A minibinder against bacterial dihydrofolate reductase

The starting design is a helical minibinder of 66 residues that meets its target, bacterial dihydrofolate reductase, through its first two helices and the loops that follow them. All structures and binding outcomes here are computed predictions, not measurements.

Target sequence: MKNISLIVAVSENMVIGKDNKLAWHLPDDMNYFSNMTKGHSIIMGRKNWESIPKKYRPLPERKNIVVTRNNKFEDKGAIIVNSIEKAVEKARGFDEEEIFIIGGGEIYKLGFAYVDKLYITEIYANIDGNTYFPKWNKENWKEISRISHPKDEKHEFDFDYVIYKKK

Starting design: MKSAIERLKDFLKEEVQSLLNYFGIDDIDVDKLSFEELLEEFKERNNFDEKYKELKEEVKEEEKRQ

Here is the predicted structure of the unmutated complex.
Amino acid sequence: MKNISLIVAVSENMVIGKDNKLAWHLPDDMNYFSNMTKGHSIIMGRKNWESIPKKYRPLPERKNIVVTRNNKFEDKGAIIVNSIEKAVEKARGFDEEEIFIIGGGEIYKLGFAYVDKLYITEIYANIDGNTYFPKWNKENWKEISRISHPKDEKHEFDFDYVIYKKK
Amino acid sequence: MKSAIERLKDFLKEEVQSLLNYFGIDDIDVDKLSFEELLEEFKERNNFDEKYKELKEEVKEEEKRQ
Repeated sequence: MKNISLIVAVSENMVIGKDNKLAWHLPDDMNYFSNMTKGHSIIMGRKNWESIPKKYRPLPERKNIVVTRNNKFEDKGAIIVNSIEKAVEKARGFDEEEIFIIGGGEIYKLGFAYVDKLYITEIYANIDGNTYFPKWNKENWKEISRISHPKDEKHEFDFDYVIYKKK
Repeated sequence: MKSAIERLKDFLKEEVQSLLNYFGIDDIDVDKLSFEELLEEFKERNNFDEKYKELKEEVKEEEKRQ
């Protein structure tokens, strides 16, 4: 069975980014992202793809599927599709056990209906930003894991790594 | 006891390592990067201009104390 999973770090006020960049610096969560997604296909929007420095894209050890309606868009190492539906179809064709939607905000919104597992880093702070995670109803989801990470000398905020599965 | 410059280099190594981890890059040894190479990698960090300004001020303040 192939899971469509979604991974995101989000603040109390639903911020996921600012000006196409992360809105915080949380080194352990940055490591968590790569640890969870390596070995799996990842689905992202064109703006998210372009936010990755050119020398680091495609993200290694992952098939990078990029969603854009711009049929002229080409970039080395990207698997280009023109809809979230095509992205999911493409990823399922790779015979992988888990596929990750990694953002940004529009791609989370468009892909949410396909998702059966959420990896959410819940950051306990109100953070200034201008890119948001879409509204979702927690009542339709079961929390299956929660690991707390207190703030420390390298992390300004408390946060939890939370995993939800669809009821 | 580490000088202000050595502490700045250590800080840059930590920040660059975080970025490499985020992107899943595991074939770069930050301990072997020059100061200029570390700065080049560091500018990929969010809000680079603000953070760089903060680091420069810390170095200046430390030098005044010596």

On the binder's first helix, E15 touches the target's H25, Y22 lies against the target's L22, M30 and F33, and F23 sits among the target's I52, P53, Y56 and L59. The next loop reaches the target's K38 and P60, and the second helix meets its P53, K55 and Y56. Each mutant carries replacements in the binder and is compared with the baseline, the best design so far.

E14V+E15N+E44K ranks far worse. The model cannot place this mutant reliably, so only the old contacts are known: E14 formed a salt bridge with the target's K154, E15 hydrogen-bonded to its H25, and E44 lay against its P53 and K55. A lysine near K55 could be repelled, but no single replacement can be blamed.

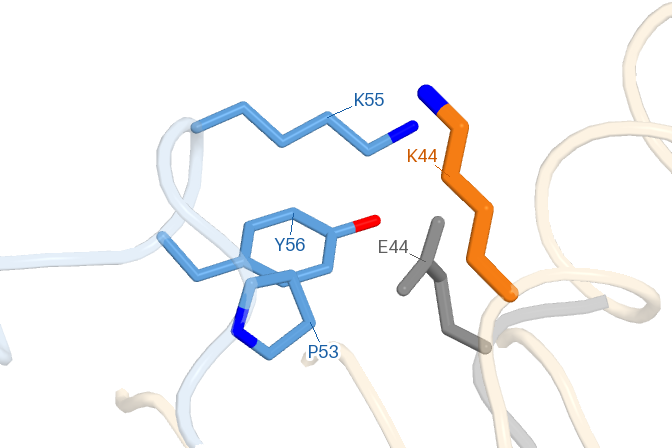
E44K, laid onto the earlier pose, is shown with target P53, K55 and Y56, with the old side chain gray, the new one orange and target residues blue. Only one of the repeated predictions is pictured each time, with dashes for its possible hydrogen bonds; the text follows the consensus of the predictions, so the two can differ.

Y22R is predicted to bind far worse, and it too lacks a trustworthy pose. The tyrosine ring rested on the target's L22, M30 and F33, a nonpolar patch that is probably a costly place to bury a charge.

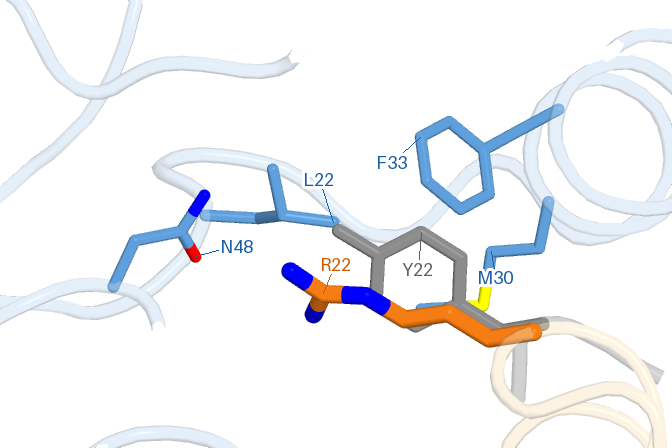
Y22R is shown with target L22, M30, F33 and N48.

With F23L+D49S+K64E, the modelled interaction gets much weaker and the placement becomes uncertain. Only F23 had steady target contacts, but that does not convict the leucine, since distant replacements can affect the binder's own fold.

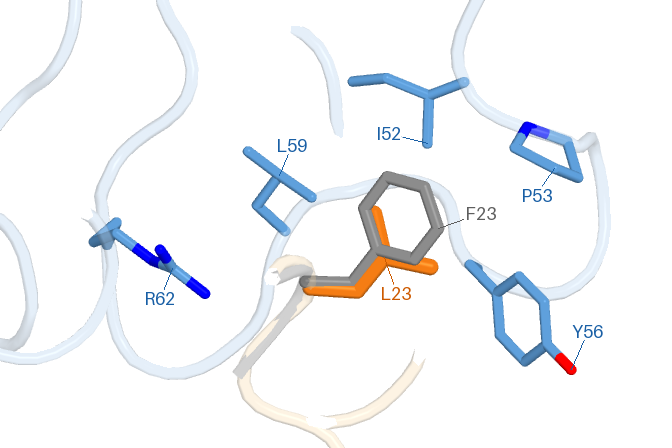
F23L is shown with target I52, P53, Y56, L59 and R62.

E44Q ranks about the same. This second-helix residue keeps touching the target's P53 and lets go of K55, while the binder's N21 and I28 pick up contacts elsewhere. The negative charge seems dispensable.

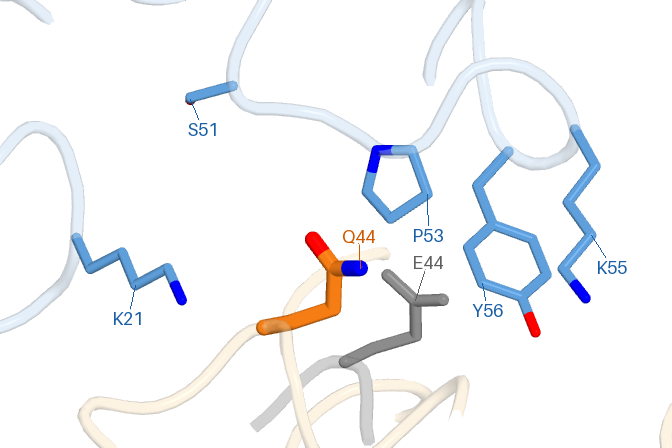
E44Q is shown with target P53, K55 and Y56.

R45E leaves predicted affinity essentially unchanged. The neighbouring position gives up its hydrogen bond and packing with the target's H25 and leans on P53 instead. That even a charge reversal is tolerated suggests the arginine contributes little on balance.

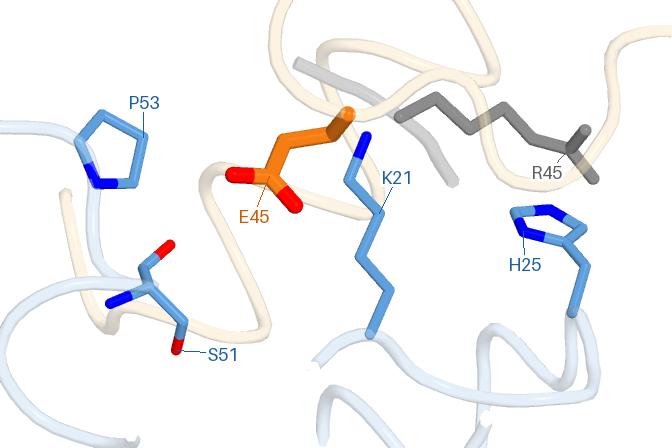
R45E is shown with target K21, H25, S51 and P53.

E15R is expected to be a far stronger binder and becomes the baseline. Like the glutamate, the arginine hydrogen-bonds to the target's H25 and packs against it. Around it, the binder's E14 leaves target K154 to join in at H25, R45 withdraws from H25, I28 meets target Y56, and D26 loses its salt bridge to target K38. The gain may come from E14 and R15 holding the histidine together.

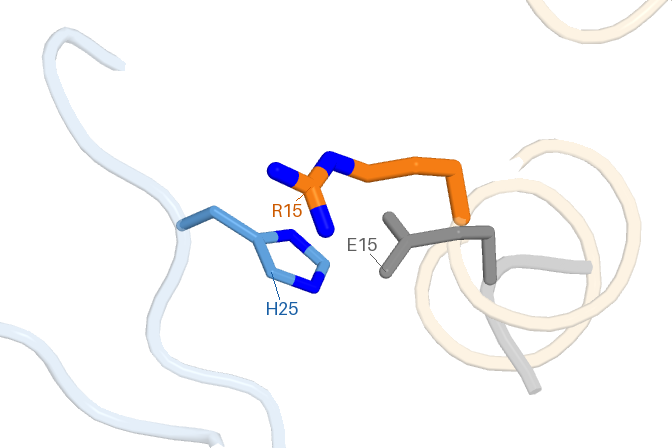
E15R is shown with target H25.

S18N+Y22T+F23V ranks far worse, with no dependable pose. S18 touched the target's P27 and M30, while the two rings covered its nonpolar patches. Threonine and valine are short, branched and poor helix formers, so both packing and helix may suffer, though their effects cannot be separated.

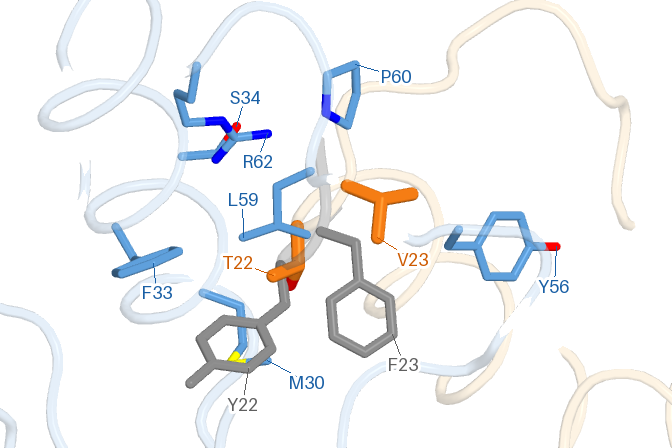
F23V and Y22T are shown with target M30, F33, Y56 and L59.

L19G+F23L+N46G is predicted to bind better, and all three replacements are carried forward. Positions 19 and 46 only graze the target's M30 and K21, before and after. L23 keeps the packing on target Y56 and L59 and the backbone hydrogen bond to R62, but loses I52 and P53, and the binder's D26 regains its salt bridge with K38. These contacts do not clearly explain the gain. Leucine is evidently acceptable at 23, so the earlier F23L mutant may have suffered from its other replacements or its different background.

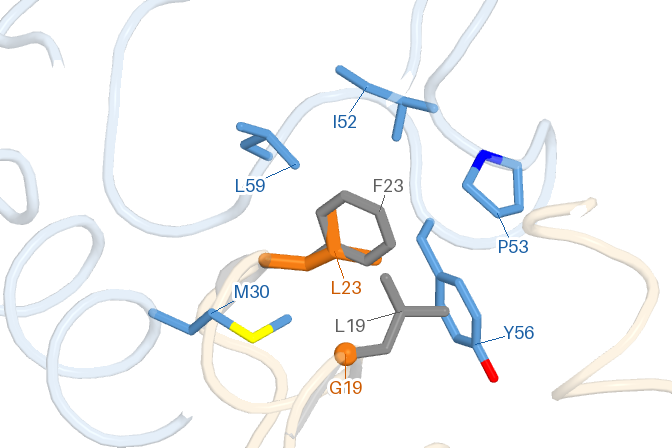
F23L and L19G are shown with target M30, I52, P53, Y56 and L59.

R15K is expected to reduce affinity. Lysine still packs on the target's H25 but makes no hydrogen bond to it, and the binder's E44 slips off target P53. Positive charge alone is apparently not enough; arginine's reach and flat, hydrogen-bonding tip probably matter.

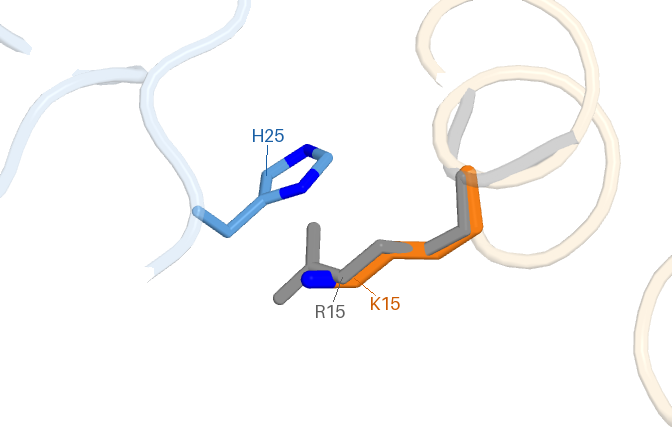
R15K is shown with target H25.

R45Y ranks level with the baseline. The arginine by now only brushes the target's K21 and Y56, whereas tyrosine packs on P53 and Y56, and the binder's G46 gains a backbone hydrogen bond to K21. The added contacts bring no predicted benefit.

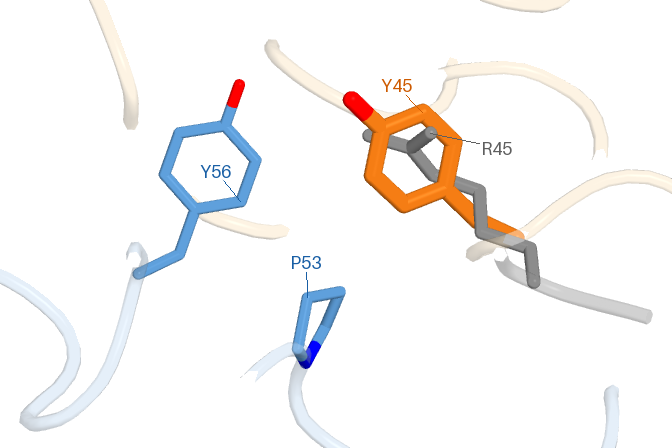
R45Y is shown with target P53 and Y56.

S18I makes the modelled interaction far weaker. Serine touched the target's M30, and isoleucine reaches H25 and P27 as well. However, the binder's E14 loses its hold on H25, and N21 stops packing on target N31. The bulkier side chain probably crowds a spot where the helix needs to lie close.

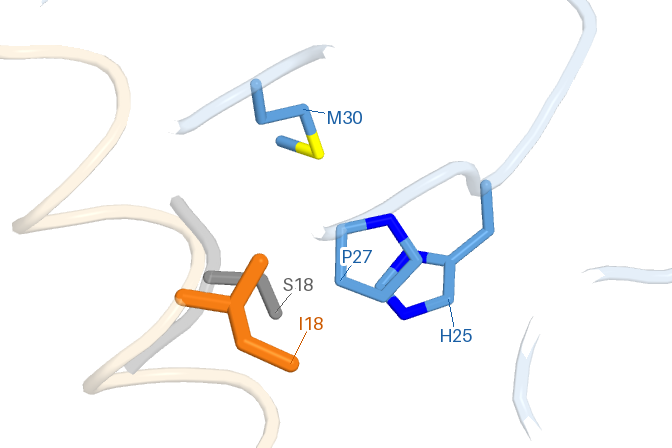
S18I is shown with target H25, P27 and M30.

E44D makes no real difference to the ranking. The shorter aspartate loses the target's P53 and finds no steady partner, another sign that position 44 is peripheral.

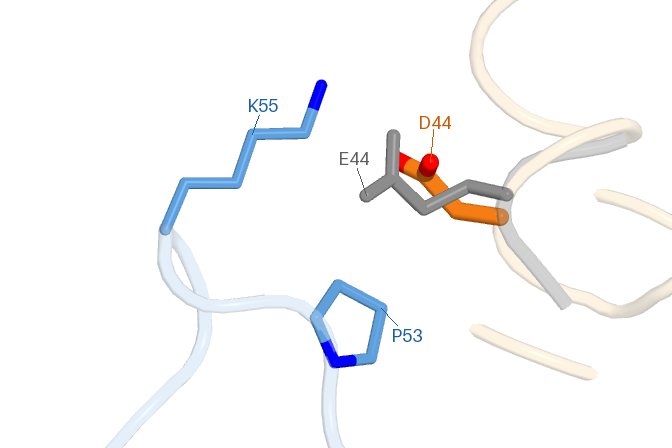
E44D is shown with target P53 and K55.

R45L is expected to enhance affinity and joins the baseline. Leucine replaces arginine's glancing contacts with packing on the target's P53 and Y56, and the backbone of the binder's G46 bonds to target K21. Tyrosine made the same contacts without a gain, so they are not the whole explanation. The compact, nonpolar leucine may simply fit these rings better.

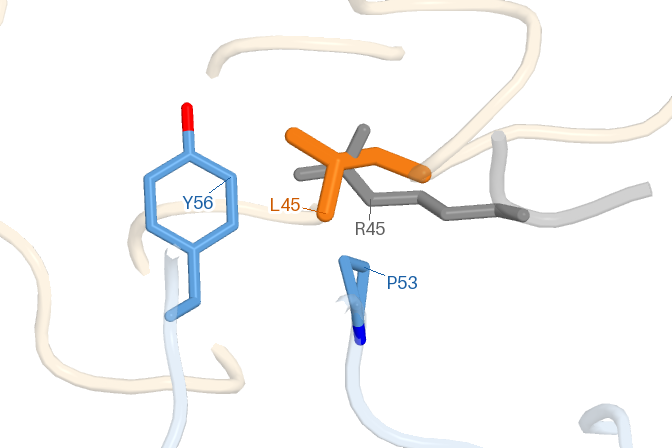
R45L is shown with target P53 and Y56.

N21T is predicted to bind about as well. Threonine loses the hydrogen bond to the target's N31 but keeps the packing there and the backbone bond to S34. The binder's G24 also drops its backbone bond to target K38. Neither lost bond appears essential in this setting.

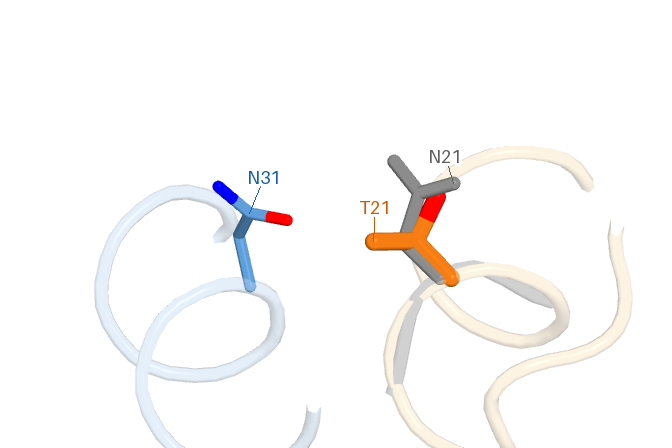
N21T is shown with target N31.

L23F, which restores the original residue, ranks about the same, so leucine stays. Both side chains touch the target's I52 and L59 and keep the backbone bond to R62. Phenylalanine trades Y56 for P53, which the binder's L45 releases. The pocket seems to accept either, casting doubt on F23L as the source of the earlier gain.

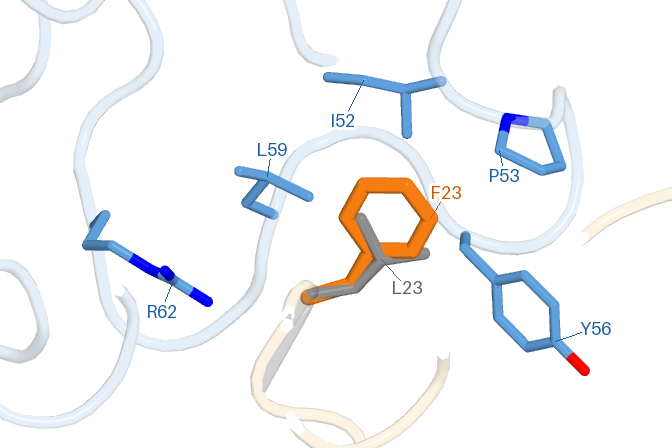
L23F is shown with target I52, P53, Y56, L59 and R62.

Y22L+G24H+E41Y is expected to be a much weaker binder. Leucine keeps the target's M30 and F33 but misses the target's L22. Histidine swaps glycine's backbone bond to target K38 for packing there and a hydrogen bond to S34. Y41 rests on target Y56 without the glutamate's hydrogen bond to it or salt bridge to K55. The binder's L20, L23 and I25 also lose contacts, suggesting a shift at the helix end, though which replacement drives it is unclear.

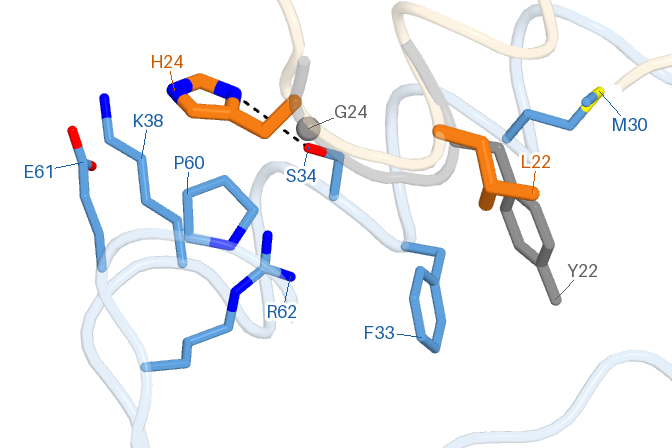
Y22L and G24H are shown with target M30, F33, S34 and K38.

G24E+D26Y+I28T, all in the first loop, ranks far worse. E24 packs on the target's S34 and K38 and forms a salt bridge with R62, but sits near the like-charged E61. Y26 and T28 give up target K38 and Y56 respectively, and the binder's N21 loses target N31 and S34. New contacts from the binder's K43 and N47 do not compensate. Glycine allows backbone turns that other residues resist, which could matter here, but G24 is never replaced alone.

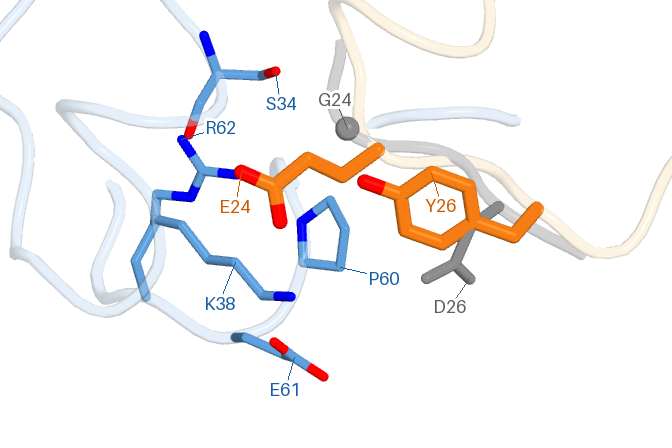
G24E and D26Y are shown with target S34, K38, E61 and R62.

E14D+L20W+E41K is predicted to bind worse. D14 keeps the hydrogen bond to the target's H25 but not the packing. W20 adds a hydrogen bond to target Y56, while the binder's I28 loses that ring. K41 puts a positive charge beside target K55, and the binder's E44 takes over the bonds to K55 and Y56. Repulsion, crowding and the looser grip on H25 could each contribute.

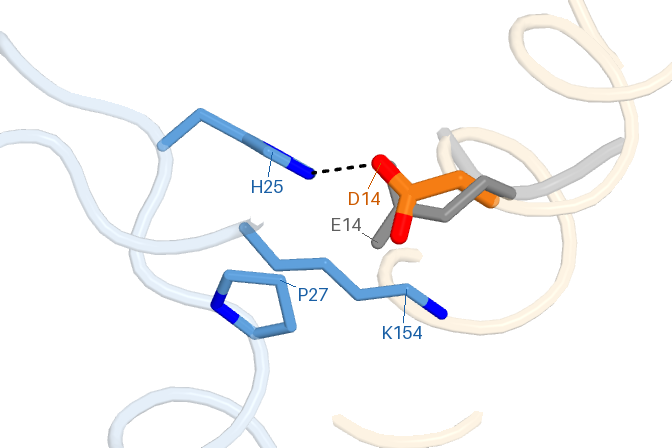
E14D is shown with target H25, P27 and K154.

The best design carries E15R+L19G+F23L+R45L+N46G. It ranks far better than the start, and its interface is predicted with confidence.

Final design: MKSAIERLKDFLKERVQSGLNYLGIDDIDVDKLSFEELLEEFKELGNFDEKYKELKEEVKEEEKRQ

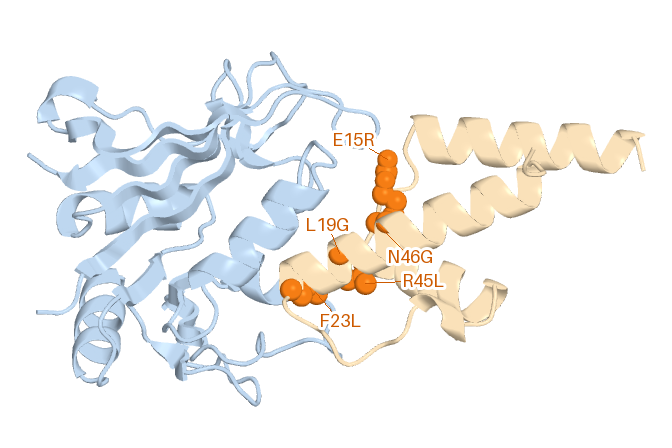
The final complex is shown with the target pale blue, the binder pale orange and the side chains that differ from the start as orange spheres.

The predictions favor a binder that holds the target's H25 with arginine at 15 and glutamate at 14, with a small residue such as serine at 18. They favor tyrosine at 22 over the target's L22, M30 and F33, leucine or phenylalanine at 23 against its I52 and L59, and leucine at 45 on its P53 and Y56. Binder positions 21 and 44 tolerate the polar alternatives tried singly. G24, D26, I28 and E41 are worth keeping, although that evidence comes only from combined replacements. The clearest things to avoid are arginine at 22, a bulky branched residue at 18 and lysine in place of arginine at 15.